# Mutational analysis of a minibinder against ferrous iron transport protein A

The target was ferrous iron transport protein A from Anaerolineae: MTSKTIAQNGPSLGSVRSGESVQIRRMAGGHQFLSRLASLGFTPGVQLKVLQNYGHGPIIVRLRDTRVALGRGEAEKILVEKVTEA

The starting design was a 94-residue minibinder: DNDFKFTIRLRVIDKDNKVYEIEIEKRIKDIDDDDDDDIIKLINKILKIIKDIIKKIKKLLGGKIKKVSVVAEAQDGNFVIFFDDPDFILKLLQ

The site centred on an exposed target strand, Thr66 to Leu70. To one side lay a target helix bearing Phe33, Arg36, Leu37 and Leu40, and to the other a surface formed by Leu51, Pro58, Ile60 and Arg62. Beyond the strand, target Gly71 led into a helix beginning with Arg72, Gly73 and Glu74.

All structures, and all gains or losses in binding, were computed rather than measured. Each step mutated the parent, the best binder so far, and mutations were carried forward only where stated.

## 1. N44S, K67E and I81N

Binder Asn44, in helix 1, grazed target Gln52 and Ile60. Binder Lys67, in strand 3, had no steady contact, while Ile81, in strand 4, rested on target Ala69. When the three mutations were introduced, predicted affinity fell sharply. No reliable complex emerged, so contacts could not explain the loss.

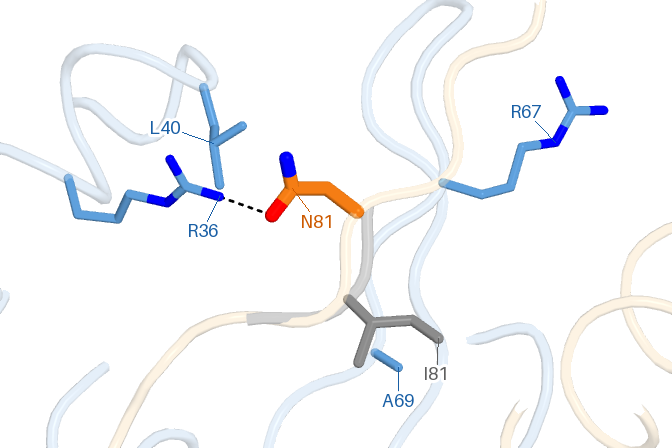
I81N with target Arg36, Leu40, Arg67 and Ala69 in blue, the old side chain in gray and the new one in orange. These views use one predicted model apiece and draw its polar contacts as dashes; the text counts only contacts that most of the models share.

## 2. I43V, L47F and F88L

In binder helix 1, Ile43 touched target Ile60 and Leu47 touched target Pro58. Binder Phe88, in helix 2, covered target Gly57 and Pro58. The variant was a much weaker predicted binder than the parent. Val43 and Phe47 maintained packing, but Leu88 lost steady contact, suggesting that leucine could not replace the ring's broad surface.

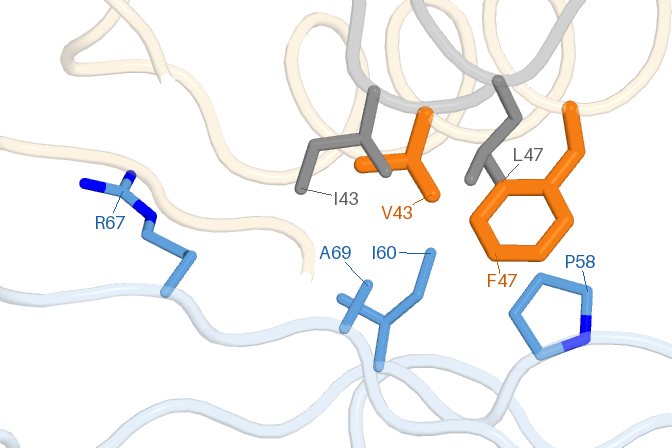
I43V and L47F with target Pro58, Ile60 and Ala69.

## 3. I81Q and D85E

Binder Ile81 lay against target Ala69, and binder Asp85, in a loop, made a backbone hydrogen bond to target Glu74. The modelled interaction suffered greatly. Gln81 scarcely reached Ala69, while Glu85 bonded to the backbone of target Arg72 but sat near Glu74. Poorer packing and charge repulsion may both have contributed.

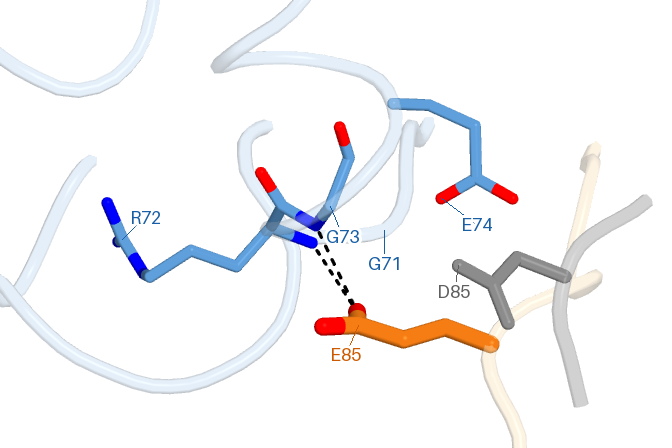
D85E with target Gly71, Arg72, Gly73 and Glu74.

## 4. D36E, V71D and F83T

Binder Asp36, in helix 1, touched target Leu51 and formed salt bridges with target Arg62 and Arg67. In the binder's sheet, Val71 met target Arg36, and Phe83 met target Pro58, Leu70 and Gly71. Computed affinity roughly matched the parent's. Glu36 kept both bridges, Asp71 paired with Arg36, and Thr83 hydrogen-bonded to target Glu74, so polar contacts perhaps offset lost packing.

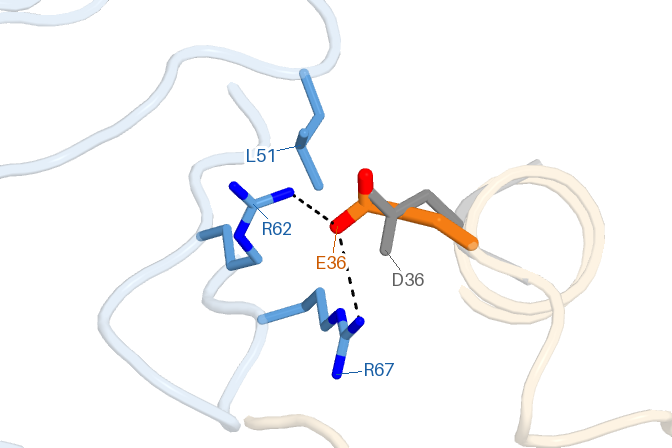
D36E with target Leu51, Arg62 and Arg67.

## 5. I43W, N44L and V71Q

Binder Ile43 rested on target Ile60, Asn44 brushed target Gln52 and Ile60, and Val71 touched target Arg36. The mutations severely weakened predicted binding, and the binder could not be placed reliably. Tryptophan may have been too bulky, although no dependable structure supported that inference.

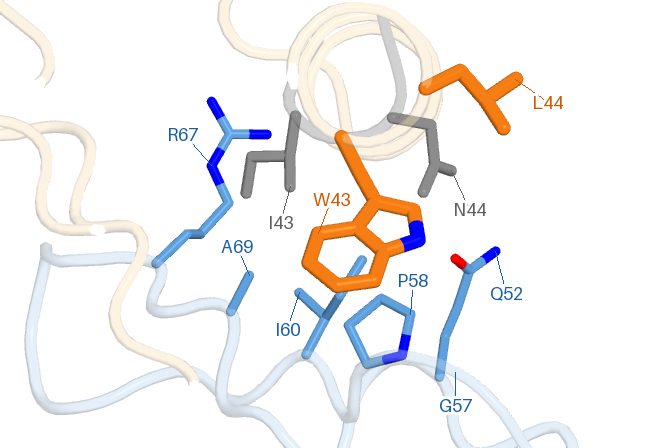
I43W and N44L with target Gln52, Pro58 and Ile60.

## 6. I39V and E73D

Binder Ile39, in helix 1, lay against target Arg67, while binder Glu73, in strand 3, formed a salt bridge with target Arg36. In the model, the variant looked about as good a binder as the parent. Val39 retained its contact, whereas the shorter Asp73 lost the bridge, which therefore seemed dispensable.

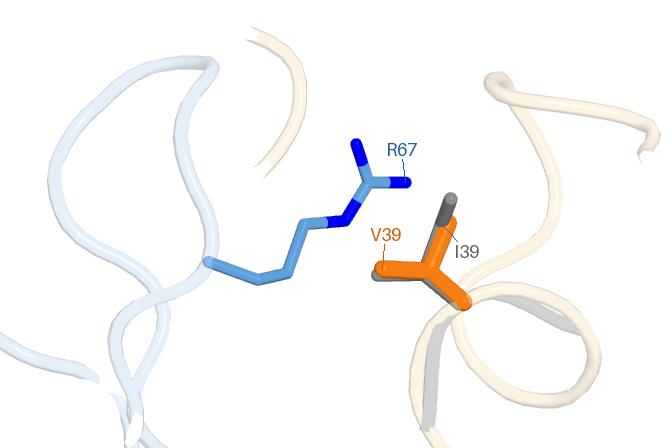
I39V with target Arg67.

## 7. G77Q and V80K

Binder Gly77, in a loop, made a backbone hydrogen bond to target Thr66. Binder Val80, in strand 4, touched target Leu40 and paired with the backbone of target Arg67 and Ala69. With both mutations in place, predicted affinity fell. These contacts all persisted, leaving the cause unclear, although a charged lysine beside Leu40 was plausibly unfavorable.

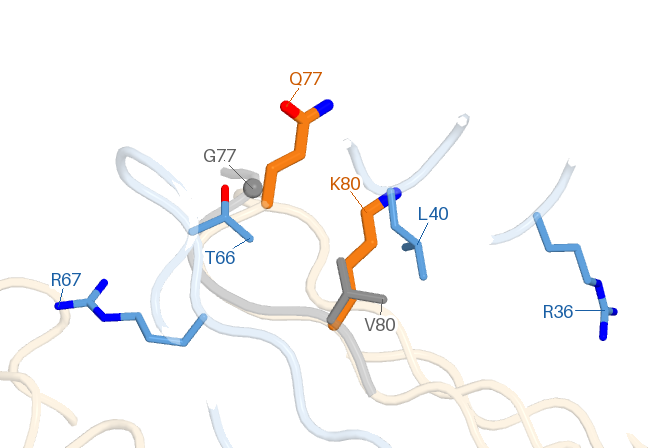
V80K and G77Q with target Arg36, Leu40, Thr66 and Arg67.

## 8. V71F and F88Y

Binder Val71 contacted target Arg36, and binder Phe88 covered target Gly57 and Pro58. The variant was a stronger predicted binder and became the parent. Phe71 reached target Leu40 as well as Arg36, while Tyr88 shifted onto target Gly71 and Arg72. Greater hydrophobic coverage of the target helix may have helped, though neither mutation was tested alone.

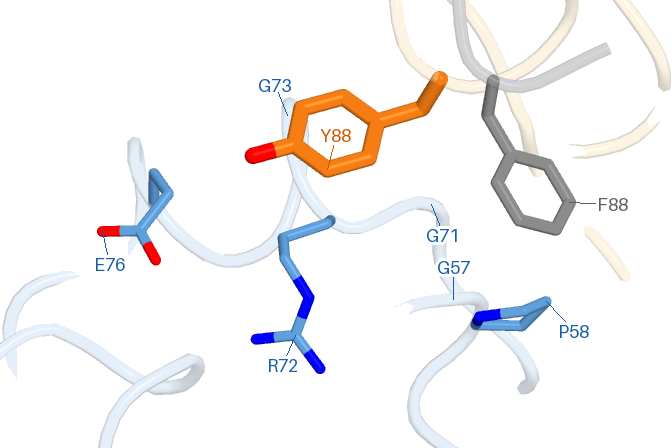
F88Y with target Gly57, Pro58, Gly71 and Arg72.

## 9. F82L and D84G

Binder Phe82, in strand 4, nestled among target Phe33, Arg36, Leu37, Leu40 and Leu70. In the following loop, binder Asp84 made a backbone hydrogen bond to target Glu74. The computed interaction suffered. Leu82 no longer reached Leu40, and Gly84 lost the bond. A less well filled pocket and a more flexible loop were both plausible causes.

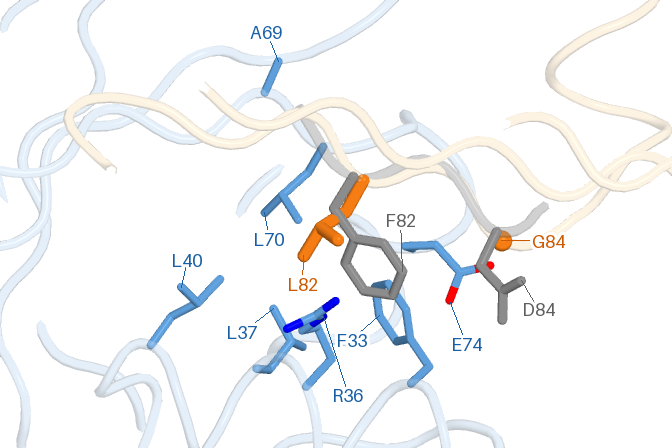
F82L and D84G with target Phe33, Leu37, Leu40, Leu70 and Glu74.

## 10. D36W and F82L

Binder Asp36 bridged target Arg62 and Arg67, while binder Phe82 filled the pocket beside the target helix. Predicted affinity dropped far below the parent's, and no credible complex was found. Because F82L had allowed a complex in step 9, suspicion fell on replacing the acid with a bulky, uncharged tryptophan.

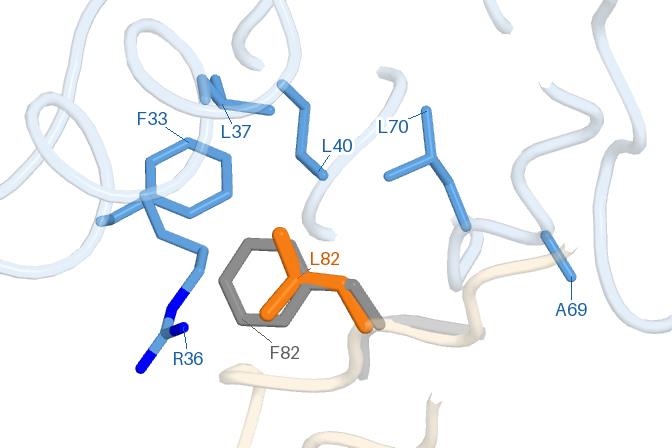
F82L with target Phe33, Arg36, Leu37, Leu40 and Leu70.

## 11. I40V, D76N and Y88F

Binder Ile40, in helix 1, touched target Leu51 and Ile60. Binder Asp76, in a loop, had no steady contact, and Tyr88 lay on target Gly71 and Arg72. The mutations improved predicted binding, and all were carried forward. Val40 kept both partners, Asn76 made no lasting contact, and the restored Phe88 covered target Gly57, Pro58 and Gly71. The less polar ring may have suited this patch, but the three contributions could not be separated.

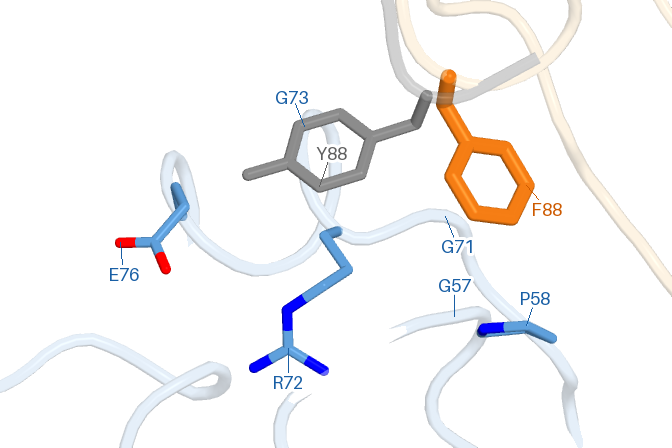
Y88F with target Gly57, Pro58, Gly71 and Arg72.

## 12. D36R and F88Q

Binder Asp36 paired with target Arg62 and Arg67, and binder Phe88 lay across target Gly57, Pro58 and Gly71. The modelled variant looked a far worse binder than the parent. Arg36 of the binder made no steady contact, probably because the target arginines repelled it. Gln88 moved to target Arg72 and Gly73, leaving the proline patch.

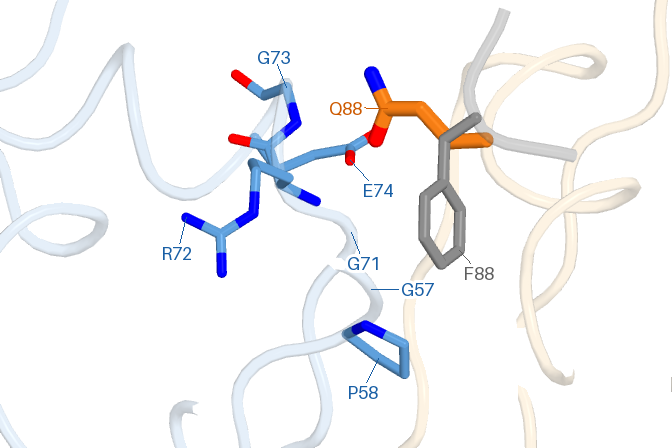
F88Q with target Gly57, Pro58, Arg72 and Gly73.

## 13. F71Y, V80L and F83N

Binder Phe71 and Val80 both touched target Leu40, with Val80 also meeting target Val68. Binder Phe83 contacted target Pro58 and Ala69 to Gly71. Once these were mutated, expected affinity fell steeply. Tyr71 disengaged, Leu80 lost Val68, and Asn83 only skimmed the target. Backbone pairing at position 80 survived, pointing to lost side-chain packing as the likely cost.

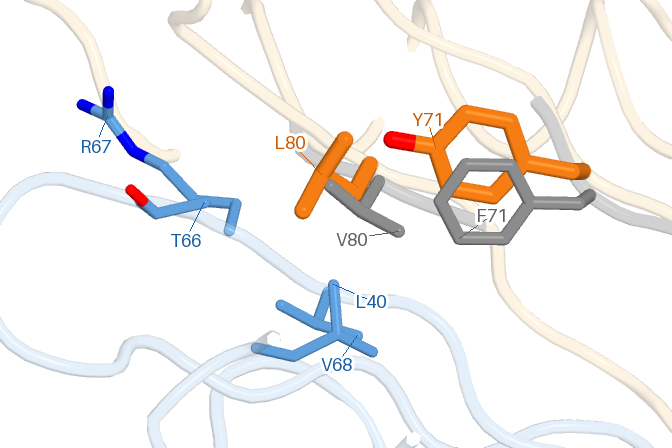
V80L and F71Y with target Leu40, Arg67 and Val68.

## 14. G77A, N78D and F79Y

Binder Gly77 and Asn78 made backbone hydrogen bonds to target Thr66 and Arg67, respectively, and binder Phe79, in strand 4, grazed both. The result was a much weaker predicted binder. Asp78 kept its bond and Tyr79 settled against Arg67, but Ala77 lost the Thr66 bond. The loop may have favored glycine's conformational freedom, consistent with step 7.

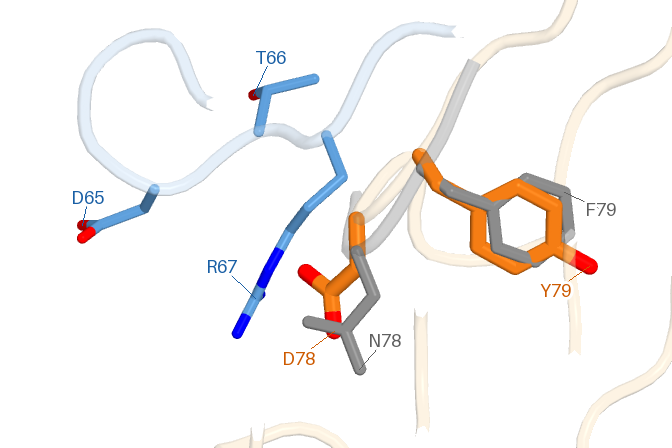
N78D and F79Y with target Asp65, Thr66 and Arg67.

## 15. D34V, F71T and F88L

Binder Asp34, in a loop, bonded through its backbone to target Arg67. Binder Phe71 touched target Leu40, and Phe88 covered target Gly57, Pro58 and Gly71. The predicted interaction suffered. Val34 preserved the bond, but Thr71 merely brushed target Arg36 and Leu88 again disengaged. Removing both rings probably left less hydrophobic surface buried.

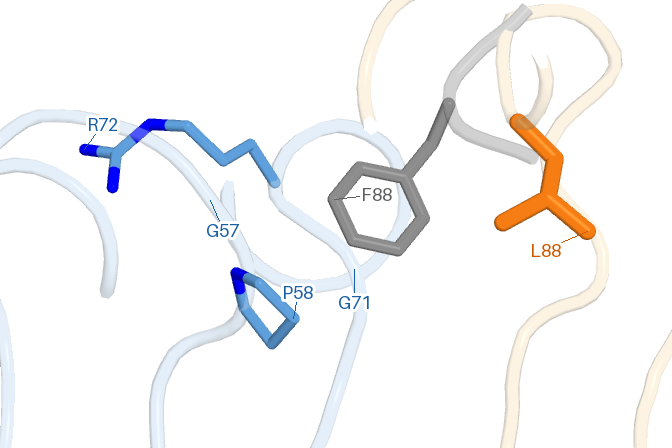
F88L with target Gly57, Pro58 and Gly71.

## 16. N78D and F79Q

Binder Asn78 paired with the backbone of target Arg67, while binder Phe79 lightly touched target Thr66 and Arg67. Computed affinity decreased relative to the parent. Both replacements kept these contacts, but binder Gly77 lost its bond to Thr66. As in step 14, an acid near target Asp65 may have disturbed the loop, though N78D was never isolated.

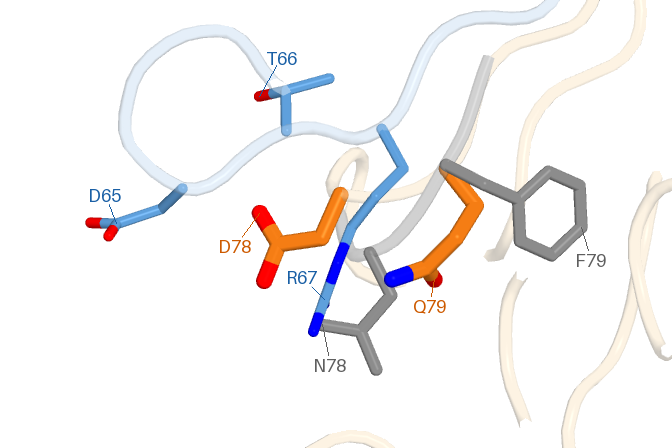
N78D and F79Q with target Asp65, Thr66 and Arg67.

## 17. D34N, V40L and D85N

Binder Asp34 made a backbone bond to target Arg67, and binder Val40 touched target Leu51 and Ile60. Binder Asp85 lay on target Gly73 and bonded to target Glu74. The mutations weakened modelled binding. Leu40 kept its partners, and binder Asp33 took over the Arg67 bond from Asn34. Asn85 lost steady contact, which perhaps outweighed any relief of repulsion from Glu74.

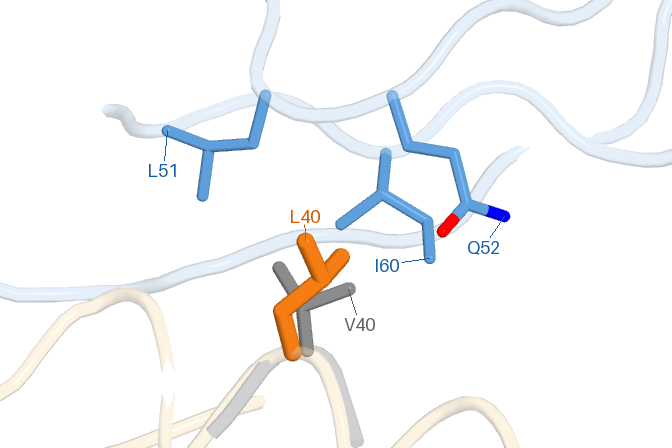
V40L with target Leu51, Gln52 and Ile60.

## 18. I81V and D85P

Binder Ile81 rested on target Ala69, and binder Asp85 engaged target Gly73 and Glu74. By prediction, the variant looked a worse binder than the parent. Val81 still touched Ala69, but Pro85 lost the hydrogen bond to Glu74, possibly because proline has no backbone amide hydrogen and constrains the loop.

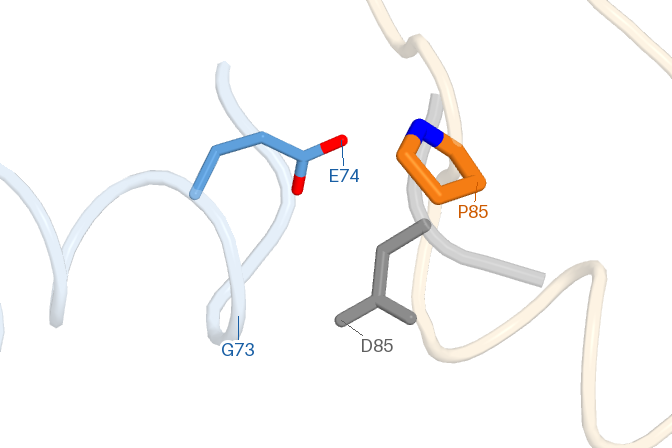
D85P with target Gly73 and Glu74.

## 19. I43A, I81V and D84K

Binder Ile43 touched target Ile60 and Arg67, Ile81 met target Ala69, and Asp84 made a backbone bond to target Glu74. When the mutations were introduced, predicted affinity fell greatly. Val81 and Lys84 kept their contacts, and Lys84 added a hydrogen bond to target Gln32. However, Ala43 lost Arg67, binder Val40 lost Ile60, and binder Phe71 lost target Leu40, suggesting widespread loosening.

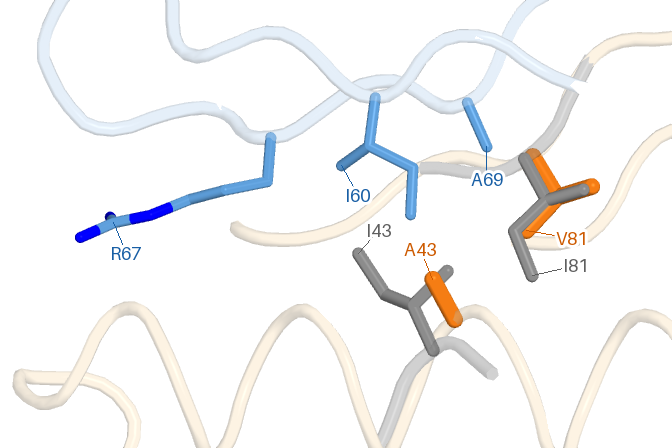
I43A and I81V with target Ile60, Arg67 and Ala69.

## The final design and the target's preferences

The best design arose in step 11 and differed from the start by I40V, V71F and D76N: DNDFKFTIRLRVIDKDNKVYEIEIEKRIKDIDDDDDDDIVKLINKILKIIKDIIKKIKKLLGGKIKKVSVFAEAQNGNFVIFFDDPDFILKLLQ

It was predicted to bind far better than the starting design, with a confidently modelled interface.

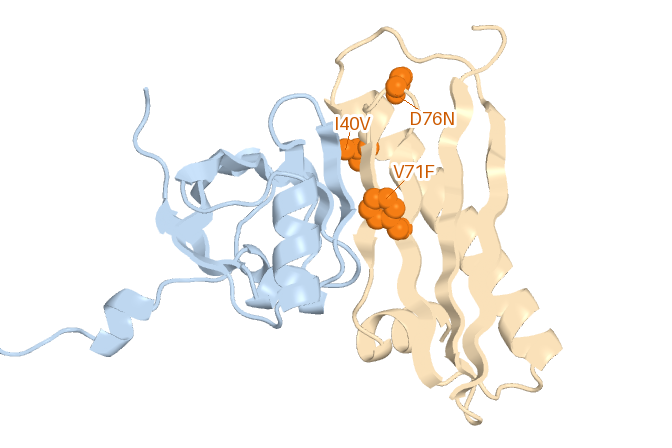
The final complex, with the target pale blue, the binder pale orange and side chains differing from the start as orange spheres.

The predictions favored a binder whose residues 78, 80 and 82 paired with the backbone of target Arg67 and Ala69, surrounded by hydrophobic side chains. On one face, binder Phe82 filled the pocket beside the target helix, while Val80 and Phe71 covered target Leu40. On the other, binder Ile81 covered target Ala69, aliphatic residues at 40, 43 and 47 met target Leu51, Ile60 and Pro58, and Phe83 and an aromatic residue at 88 lay near target Gly71. An acid at binder position 36 complemented target Arg62 and Arg67, and binder Gly77, Asp84 and Asp85 supplied backbone bonds at either end of the strand.

Valine at binder position 39 and aspartate at 73 were tolerated, as was the combination of Glu36, Asp71 and Thr83, each of which found a polar partner. The predictions disfavored variants with arginine or tryptophan at 36, lysine at 80, polar residues at 81, leucine at 82, nonaromatic residues at 88, or replacements for Ile43, Gly77, Asn78, Asp84 or Asp85. Because mutations were always made in groups, these preferences for individual positions remained inferences.